A phenylalanine at the very end of the chain marked the binding site on the target, the UPF0122 protein SAMN06297422_1431 from Eubacteriales. The rest of the site was helical and combined hydrophobic side chains with charged ones. All structures and binding changes described here were predicted computationally, and none was observed experimentally.

Target sequence: MDERLRQTLLYDFYGELLNDHQKNVFSAAVFDDMNYSEISEEFGCSRQAAFDLVKRINRKLENYEERLGLLKRFMSVRDRMNVLGDKIEDIEKHISETDLSNKEINTINKKLDDILAYSKEIVEDF

Starting minibinder, 76 residues: NSNEGLSPEEREVRRLRLQLYLKGMLKAFRRAGFSLEQTAEFVLALARSKKDPKLVQFAKDLIAKQAAKEAAAANQ

Predicted starting complex, target first:
């Protein structure tokens, strides 16, 4: 996984557990793409202190993930939902290429409903 | 499934943890390119799977806030 994407996802799950100063510093570094010289000027600290603070914030977010595993769970669900989405698109393509009766359409819709129910069961395993 | 046998405090901690997860899931799915509709359906399904009406209401409010935020951003 791209490191910037990982930082962003960790913040999505755990950012509200940071204090306001830490949120502001993280946002400056990651969302606003500020370098440490810009961060140090914005927050009134040395460039080394800015680097150390950003590093500490990232460590804190990783520690939450080590204990709670919410990003890992999200990635598993995301990957499975993408696979299910691909399977649904394949069925829809076959339907559009086939001259089906109303009875056959209803049967296919029931199969799609079963797939949807399966995807909801994935969610329930949390 | 484990609400049975939990103290009121343990049940509240579990709900707060699930609320944290629902917020993160919504943001993360939107960032991953899922539509708001797809994301909302998933977040609601997750909340409903826990059989906790307060969690379901939290999920509905969360989705409504996100929809309003995105509508406001689209007008910028």
């Amino acid at each position: 996984m791209d490191e910037r994407l990982r930082q962003t996802l960790l913040y999505d799950f755990y950012g509200e557990l940071l204090n306001d100063h830490q949120k502001n510093v993280f946002s400056a570094a990651v969302f606003d793409d500020m370098n440490y010289s810009e961060i140090s000027e914005e927050f009134g600290c040395s460039r080394q202190a800015a680097f150390d603070l950003v590093k500490r914030i990232n460590r804190k977010l990783e520690n939450y993930e080590e204990r709670l595993g919410l990003l890992k769970r999200f990635m598993s669900v995301r990957d499975r939902m993408n696979v299910l989405g691909d399977k649904i698109e394949d069925i829809e393509k076959h339907i559009s290429e086939t001259d089906l009766s109303n009875k056959e359409i209803n049967t296919i819709n029931k199969k799609l409903d079963d797939i949807l129910a399966y995807s909801k069961e994935i969610v329930e395993d949390f | 499934n484990s609400n049975e046998g939990l103290s009121p405090e343990e049940r509240e901690v579990r709900r707060l943890r699930l609320q944290l997860y629902l917020k993160g899931m919504l943001k993360a799915f939107r960032r991953a390119g899922f539509s708001l509709e797809q994301t909302a359906e998933f977040v609601l399904a997750l909340a409903r799977s826990k059989k906790d009406p307060k969690l379901v209401q939290f999920a509905k409010d969360l989705i409504a806030k996100q929809a309003a935020k995105e509508a406001a951003a689209a007008n910028q």

Binder helix 1 supplied most of the starting interface. Its L20, Y21, M25, A28 and F29 covered a patch that included target F13, L70, F74 and V77, while its K23 and R31 formed salt bridges with target E16 and D12, respectively. The following loop and helix 2 reached target M81 and the terminal F126. Every edit was made in the binder, and each mutant was compared with the working design, the best up to that point.

## Mutant 1: K27->R

The helix 1 edit K27->R left computed binding essentially unchanged and was not kept. Lysine had rested against target D12. Arginine preserved that contact, added a hydrogen bond to the D12 backbone and formed a salt bridge with target E16. The cost of desolvating and ordering these polar groups may have offset their benefit.

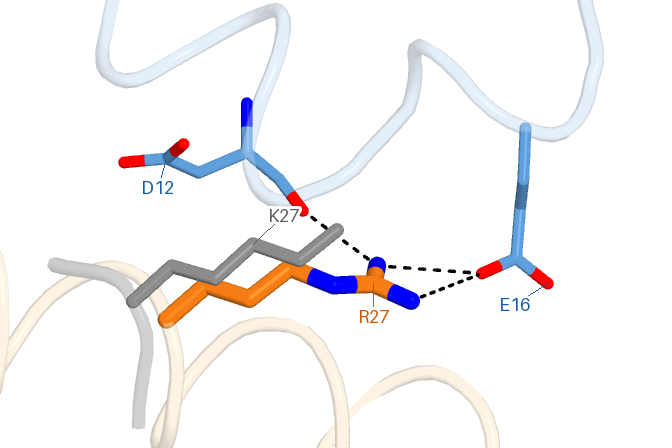
Binder K27->R beside target D12 and E16, with the old side chain in gray, the new one in orange and target residues in blue. Only one of the repeated predictions is pictured each time, with dashes for its possible hydrogen bonds; the text goes by what most predictions agree on, which may be fewer bonds.

## Mutant 2: R17->K, L20->I, A28->L, F42->L

With R17->K, L20->I and A28->L in helix 1 and F42->L in helix 2, the mutant was predicted to bind far more weakly and was discarded. Binder R17 had lain near target R73, L20 against E16 and L70, A28 against F13 and F74, and F42 against V77 and M81. No reliable bound structure emerged. Leucine may have been too large for the space alanine occupied, but no edit was isolated.

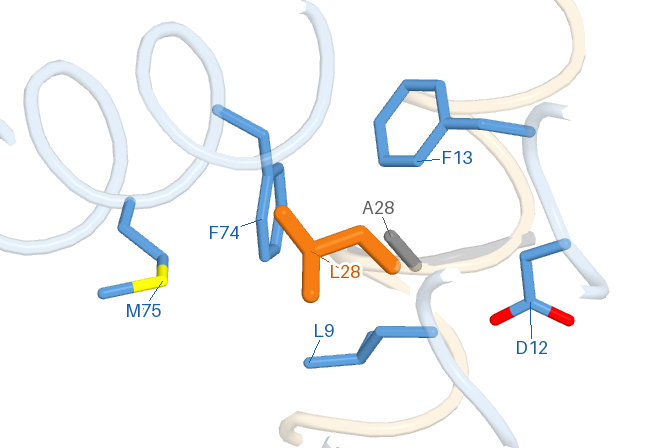
Binder A28->L, overlaid on the earlier design's pose, with target L9, D12, F13, F74 and M75.

## Mutant 3: L46->A

L46->A, in helix 2, was expected to leave affinity about the same, and leucine stayed. Packing against target F126 gave way to a glancing contact with V123. Binder L18 gained contact with target F126 and binder Y21 with target F74, while binder F42 lost target V77. These shifts may have compensated for the shorter side chain.

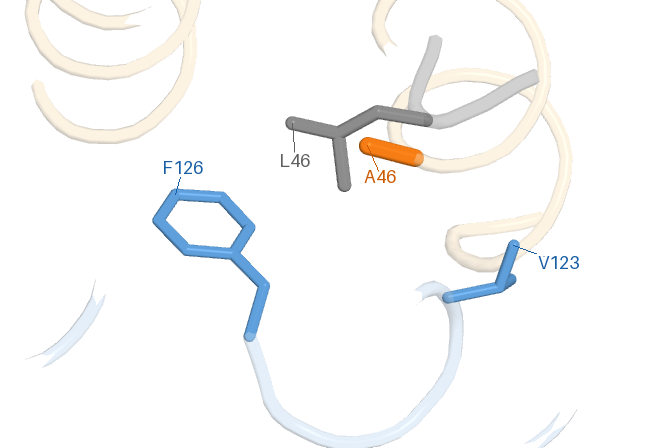
Binder L46->A with target V123 and F126.

## Mutant 4: F42->P

Computed binding went down with F42->P, which was rejected. The phenylalanine had covered target V77 and M81, and the mutant could not be placed with confidence. Proline lacks both the aromatic surface and a backbone amide hydrogen, so it may have removed packing and distorted helix 2.

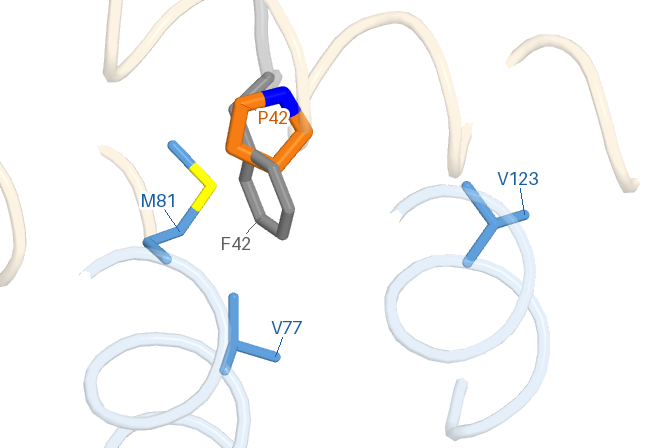
Binder F42->P with target V77, M81 and V123.

## Mutant 5: L46->F

The L46->F mutant was predicted to bind worse and was set aside. Leucine had met target F126, but the position of the new ring was uncertain. Because alanine had been tolerated, excess bulk was a likelier cause than any strict need for leucine.

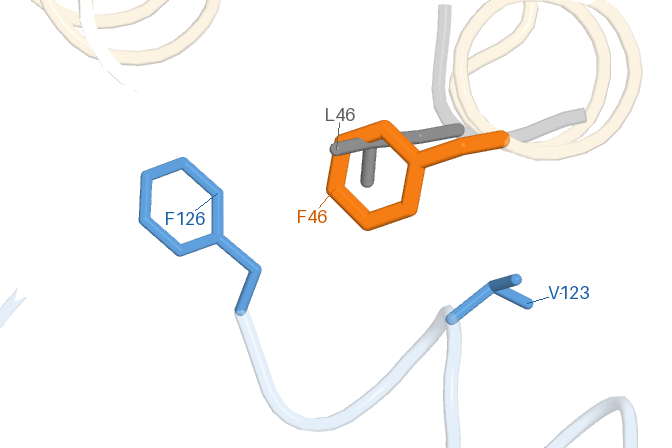
Binder L46->F beside target V123 and F126.

## Mutant 6: K27->L

K27->L was expected to reduce affinity and was not adopted. It removed a positive charge next to target D12, and the new contacts could not be assigned. The similar results for lysine and arginine suggested that this acidic edge preferred a long, basic side chain.

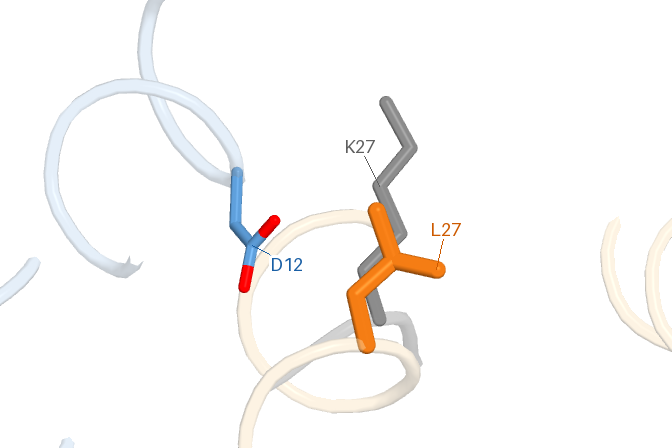
Binder K27->L with target D12.

## Mutant 7: G24->S

With G24->S in helix 1, computed binding went down, so glycine remained. Glycine had only grazed target D12 and F13, and the mutant had no well-defined binding mode. The helix may have approached the target too closely here to admit even a small side chain.

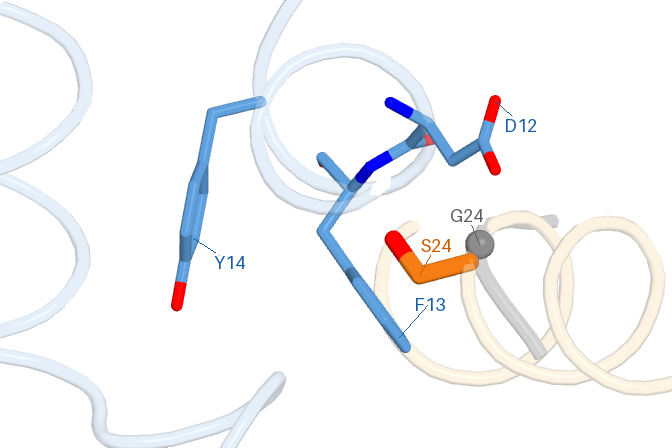
Binder G24->S, superimposed on the earlier design's pose, with target D12, F13 and Y14.

## Mutant 8: R17->P

The R17->P mutant was predicted to bind more weakly and was dropped. Arginine had sat near the similarly charged target R73, whereas the mutant's placement was unresolved. Any relief of repulsion was probably outweighed by the disturbance proline caused within helix 1.

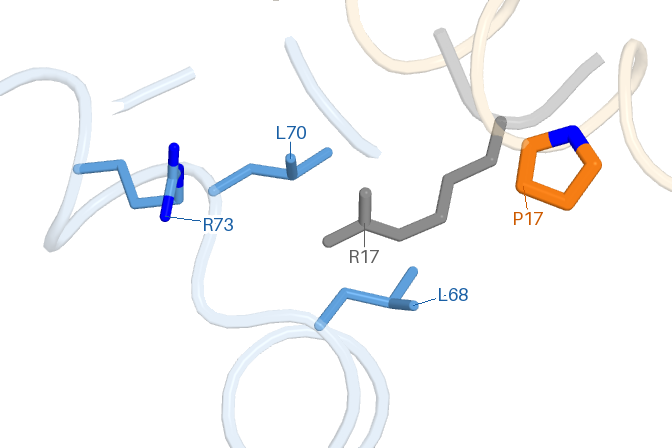
Binder R17->P with target L68, L70 and R73.

## Mutant 9: R17->E

R17->E was expected to enhance affinity and entered the working design. Glutamate removed the positive charge near target R73 and lay against target F126. Binder L18 gained target F126, binder Y21 gained target F74, and binder F42 lost target V77. The same shifts had accompanied the neutral L46->A, so relief of repulsion was the likelier explanation. Unlike proline, glutamate could provide that relief while suiting a helix.

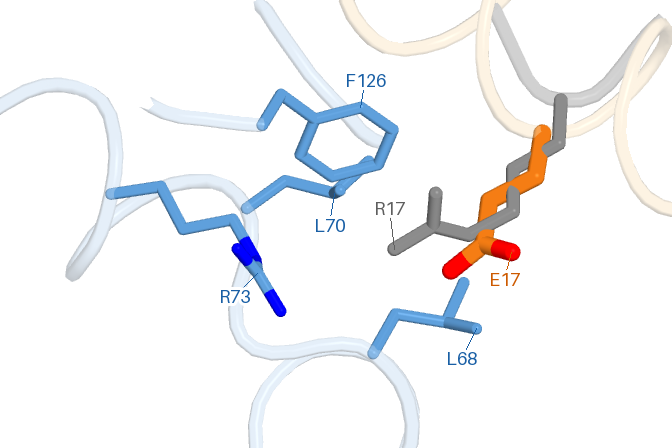
Binder R17->E with target L68, L70, R73 and F126.

## Mutant 10: K23->E

Computed binding went down with the helix 1 edit K23->E, and lysine was retained. Its salt bridge with target E16 was replaced by neighboring negative charges, the probable cause of the loss. Packing also shifted: binder L20 moved from target E16 to F13 and L17, binder M25 gained target F13, and binder L18 and Y21 lost target F126 and F74, respectively.

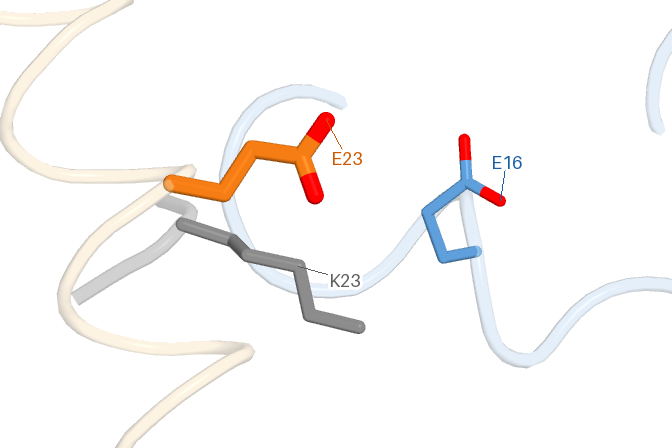
Binder K23->E beside target E16.

## Mutant 11: Y21->F

The Y21->F mutant was predicted to bind about equally well and was not carried forward. This helix 1 ring still met target F13, L70, R73 and F126, but lost its packing and backbone hydrogen bond with target F74. Binder M25 took up contact with F74, and binder F42 reached target V77 and I122. The hydroxyl therefore appeared dispensable.

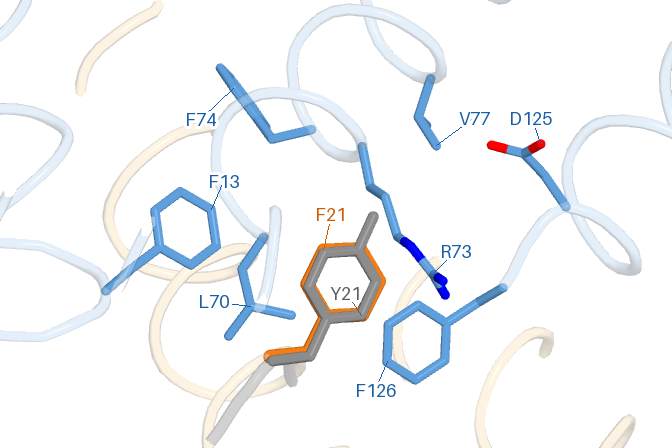
Binder Y21->F among target F13, L70, R73, F74 and F126.

## Mutant 12: A28->Q

A28->Q was expected to reduce affinity greatly and was rejected. The alanine methyl group had fitted against target F13 and F74, and no dependable complex was obtained with glutamine. A longer, polar side chain probably could not fit against these rings. A size limit would also agree with the result for the mutant containing A28->L.

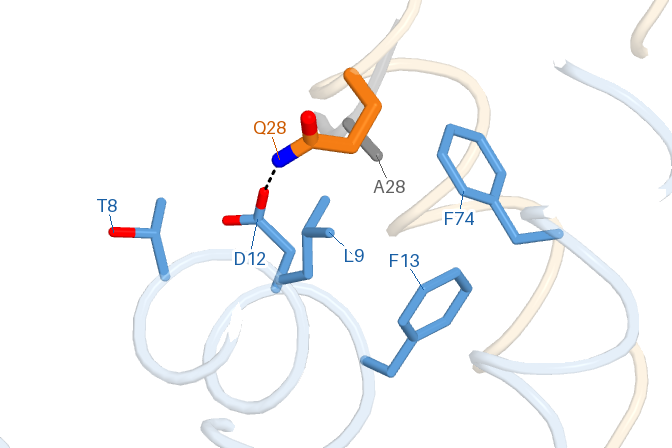
Binder A28->Q with target T8, L9, D12, F13 and F74.

## Mutant 13: G24->N

The G24->N mutant was predicted to bind far worse and was discarded. Its contacts were uncertain, but asparagine presumably crowded target D12 and F13, which glycine had just brushed. As with serine, the result suggested that position 24 mattered for the room it left.

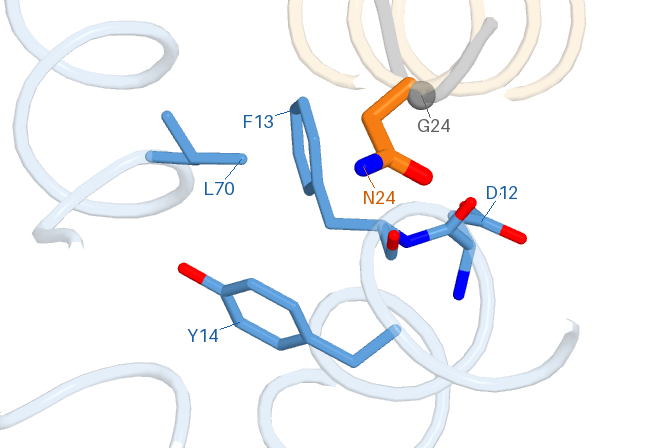
Binder G24->N, laid over the earlier design's pose, with target D12, F13, Y14 and L70.

## Mutant 14: G24->M, F29->I, F34->M, L46->E

When G24->M, F29->I, F34->M and L46->E were combined, computed binding went down sharply, and none was kept. Binder F29 had contacted target F74, V77 and R78, loop residue F34 had skimmed M81 and N82, and L46 had met F126. The mutant's orientation was unclear. Crowding at position 24 would fit the earlier results, although lost aromatic packing or a new charge beside the target's C terminus could also have contributed.

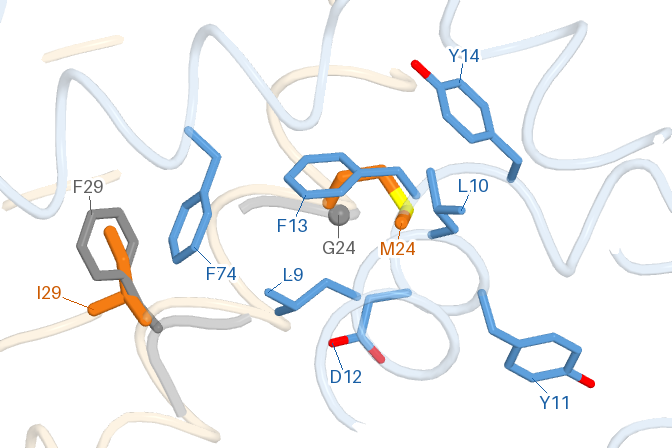
Binder G24->M and F29->I, overlaid on the earlier design's pose, with target residues including L9, D12, F13 and F74.

## Mutant 15: R31->E

R31->E, in helix 1, was expected to reduce affinity substantially, so arginine stayed. It had lain against target T8 and formed a salt bridge with D12. Although the mutant could not be positioned reliably, glutamate would plausibly have turned that attraction into repulsion, as at binder position 23.

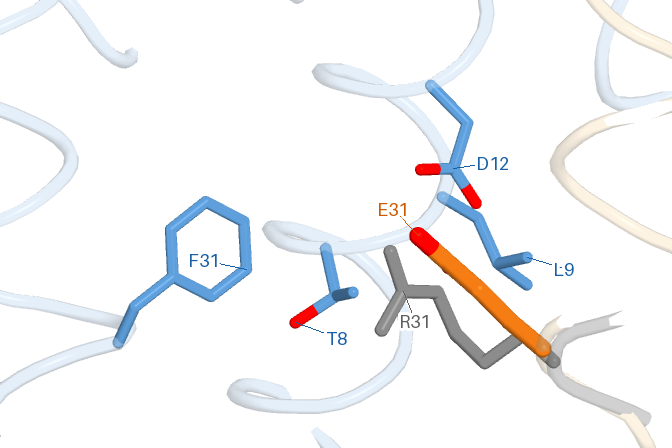
Binder R31->E, superimposed on the earlier design's pose, with target T8, L9, D12 and F31.

## Mutant 16: F34->Y

With the loop edit F34->Y, the mutant was predicted to bind more tightly and became the working design. Phenylalanine had lightly touched target M81 and N82, and tyrosine only grazed M81, so local contacts did not explain the gain. Binder L46 newly met target V123 and binder S49 met target E124, suggesting an adjustment of helix 2.

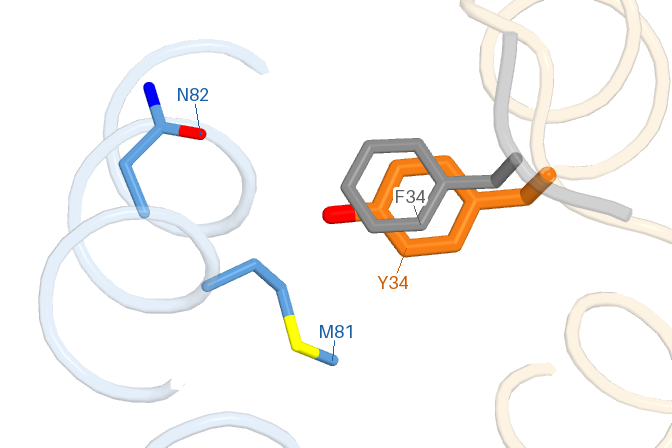
Binder F34->Y with target M81 and N82.

## Mutant 17: Y21->F, K27->R, A32->G, V56->I

The mutant combining Y21->F, K27->R and A32->G in helix 1 with V56->I in helix 3 was predicted to bind better, and all four edits were kept. Binder F21 retained the tyrosine's packing against target F13, L70, R73, F74 and F126. Binder R27 again added a hydrogen bond to the target D12 backbone and a salt bridge with E16. Positions 32 and 56 had no persistent target contact before or after.

Binder M25, F29 and Y34 gained packing against target F74, R78 and M81, respectively, while binder L18, L46 and S49 lost target F126, V123 and E124. Y21->F and K27->R had each been neutral alone in earlier backgrounds, and the other edits were never tested separately, so no single edit could be credited.

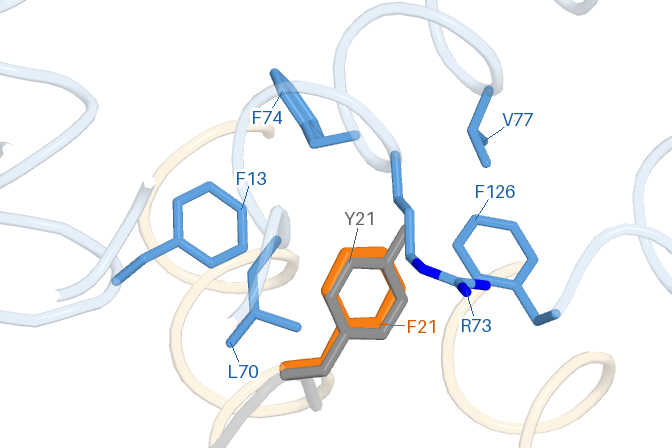
Binder Y21->F with target F13, L70, R73, F74, V77 and F126.

## Final design and target preferences

Mutant 17 was the best design overall and was predicted to bind far more tightly than the start. It carried R17->E, Y21->F, K27->R, A32->G, F34->Y and V56->I.

Final sequence: NSNEGLSPEEREVRRLELQLFLKGMLRAFRRGGYSLEQTAEFVLALARSKKDPKLIQFAKDLIAKQAAKEAAAANQ

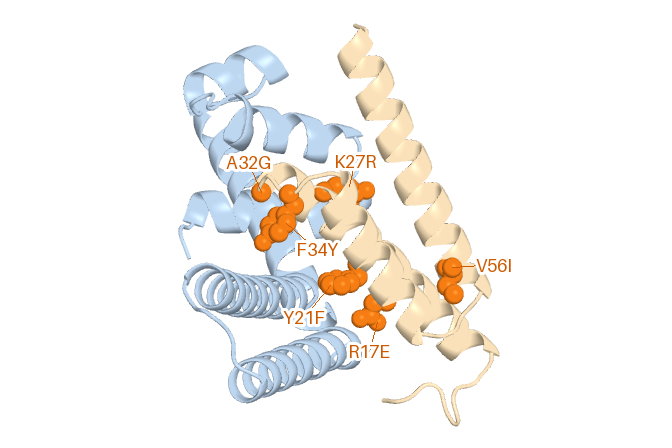
The final complex, with the target in pale blue, the binder in pale orange and side chains that differ from the start as orange spheres.

In this confidently modelled interface, binder L20, F21, M25, A28 and F29 covered the hydrophobic patch around target F13, L70 and F74. Binder Y34 and F42 met target M81, and Y34 now also formed a hydrogen bond with target N82. Binder L46 and K50 lay against target F126.

The predictions favored a hydrophobic helix face with either phenylalanine or tyrosine at binder position 21 and very small residues at 24 and 28, namely glycine and alanine. They also favored basic side chains at 23, 27 and 31 opposite target D12 and E16, glutamate over arginine at 17, and tyrosine at 34. Position 46 accepted leucine or alanine more readily than phenylalanine. The predictions argued against added bulk at 24 or 28, acidic residues at 23 or 31, leucine at 27, and proline within the interface helices.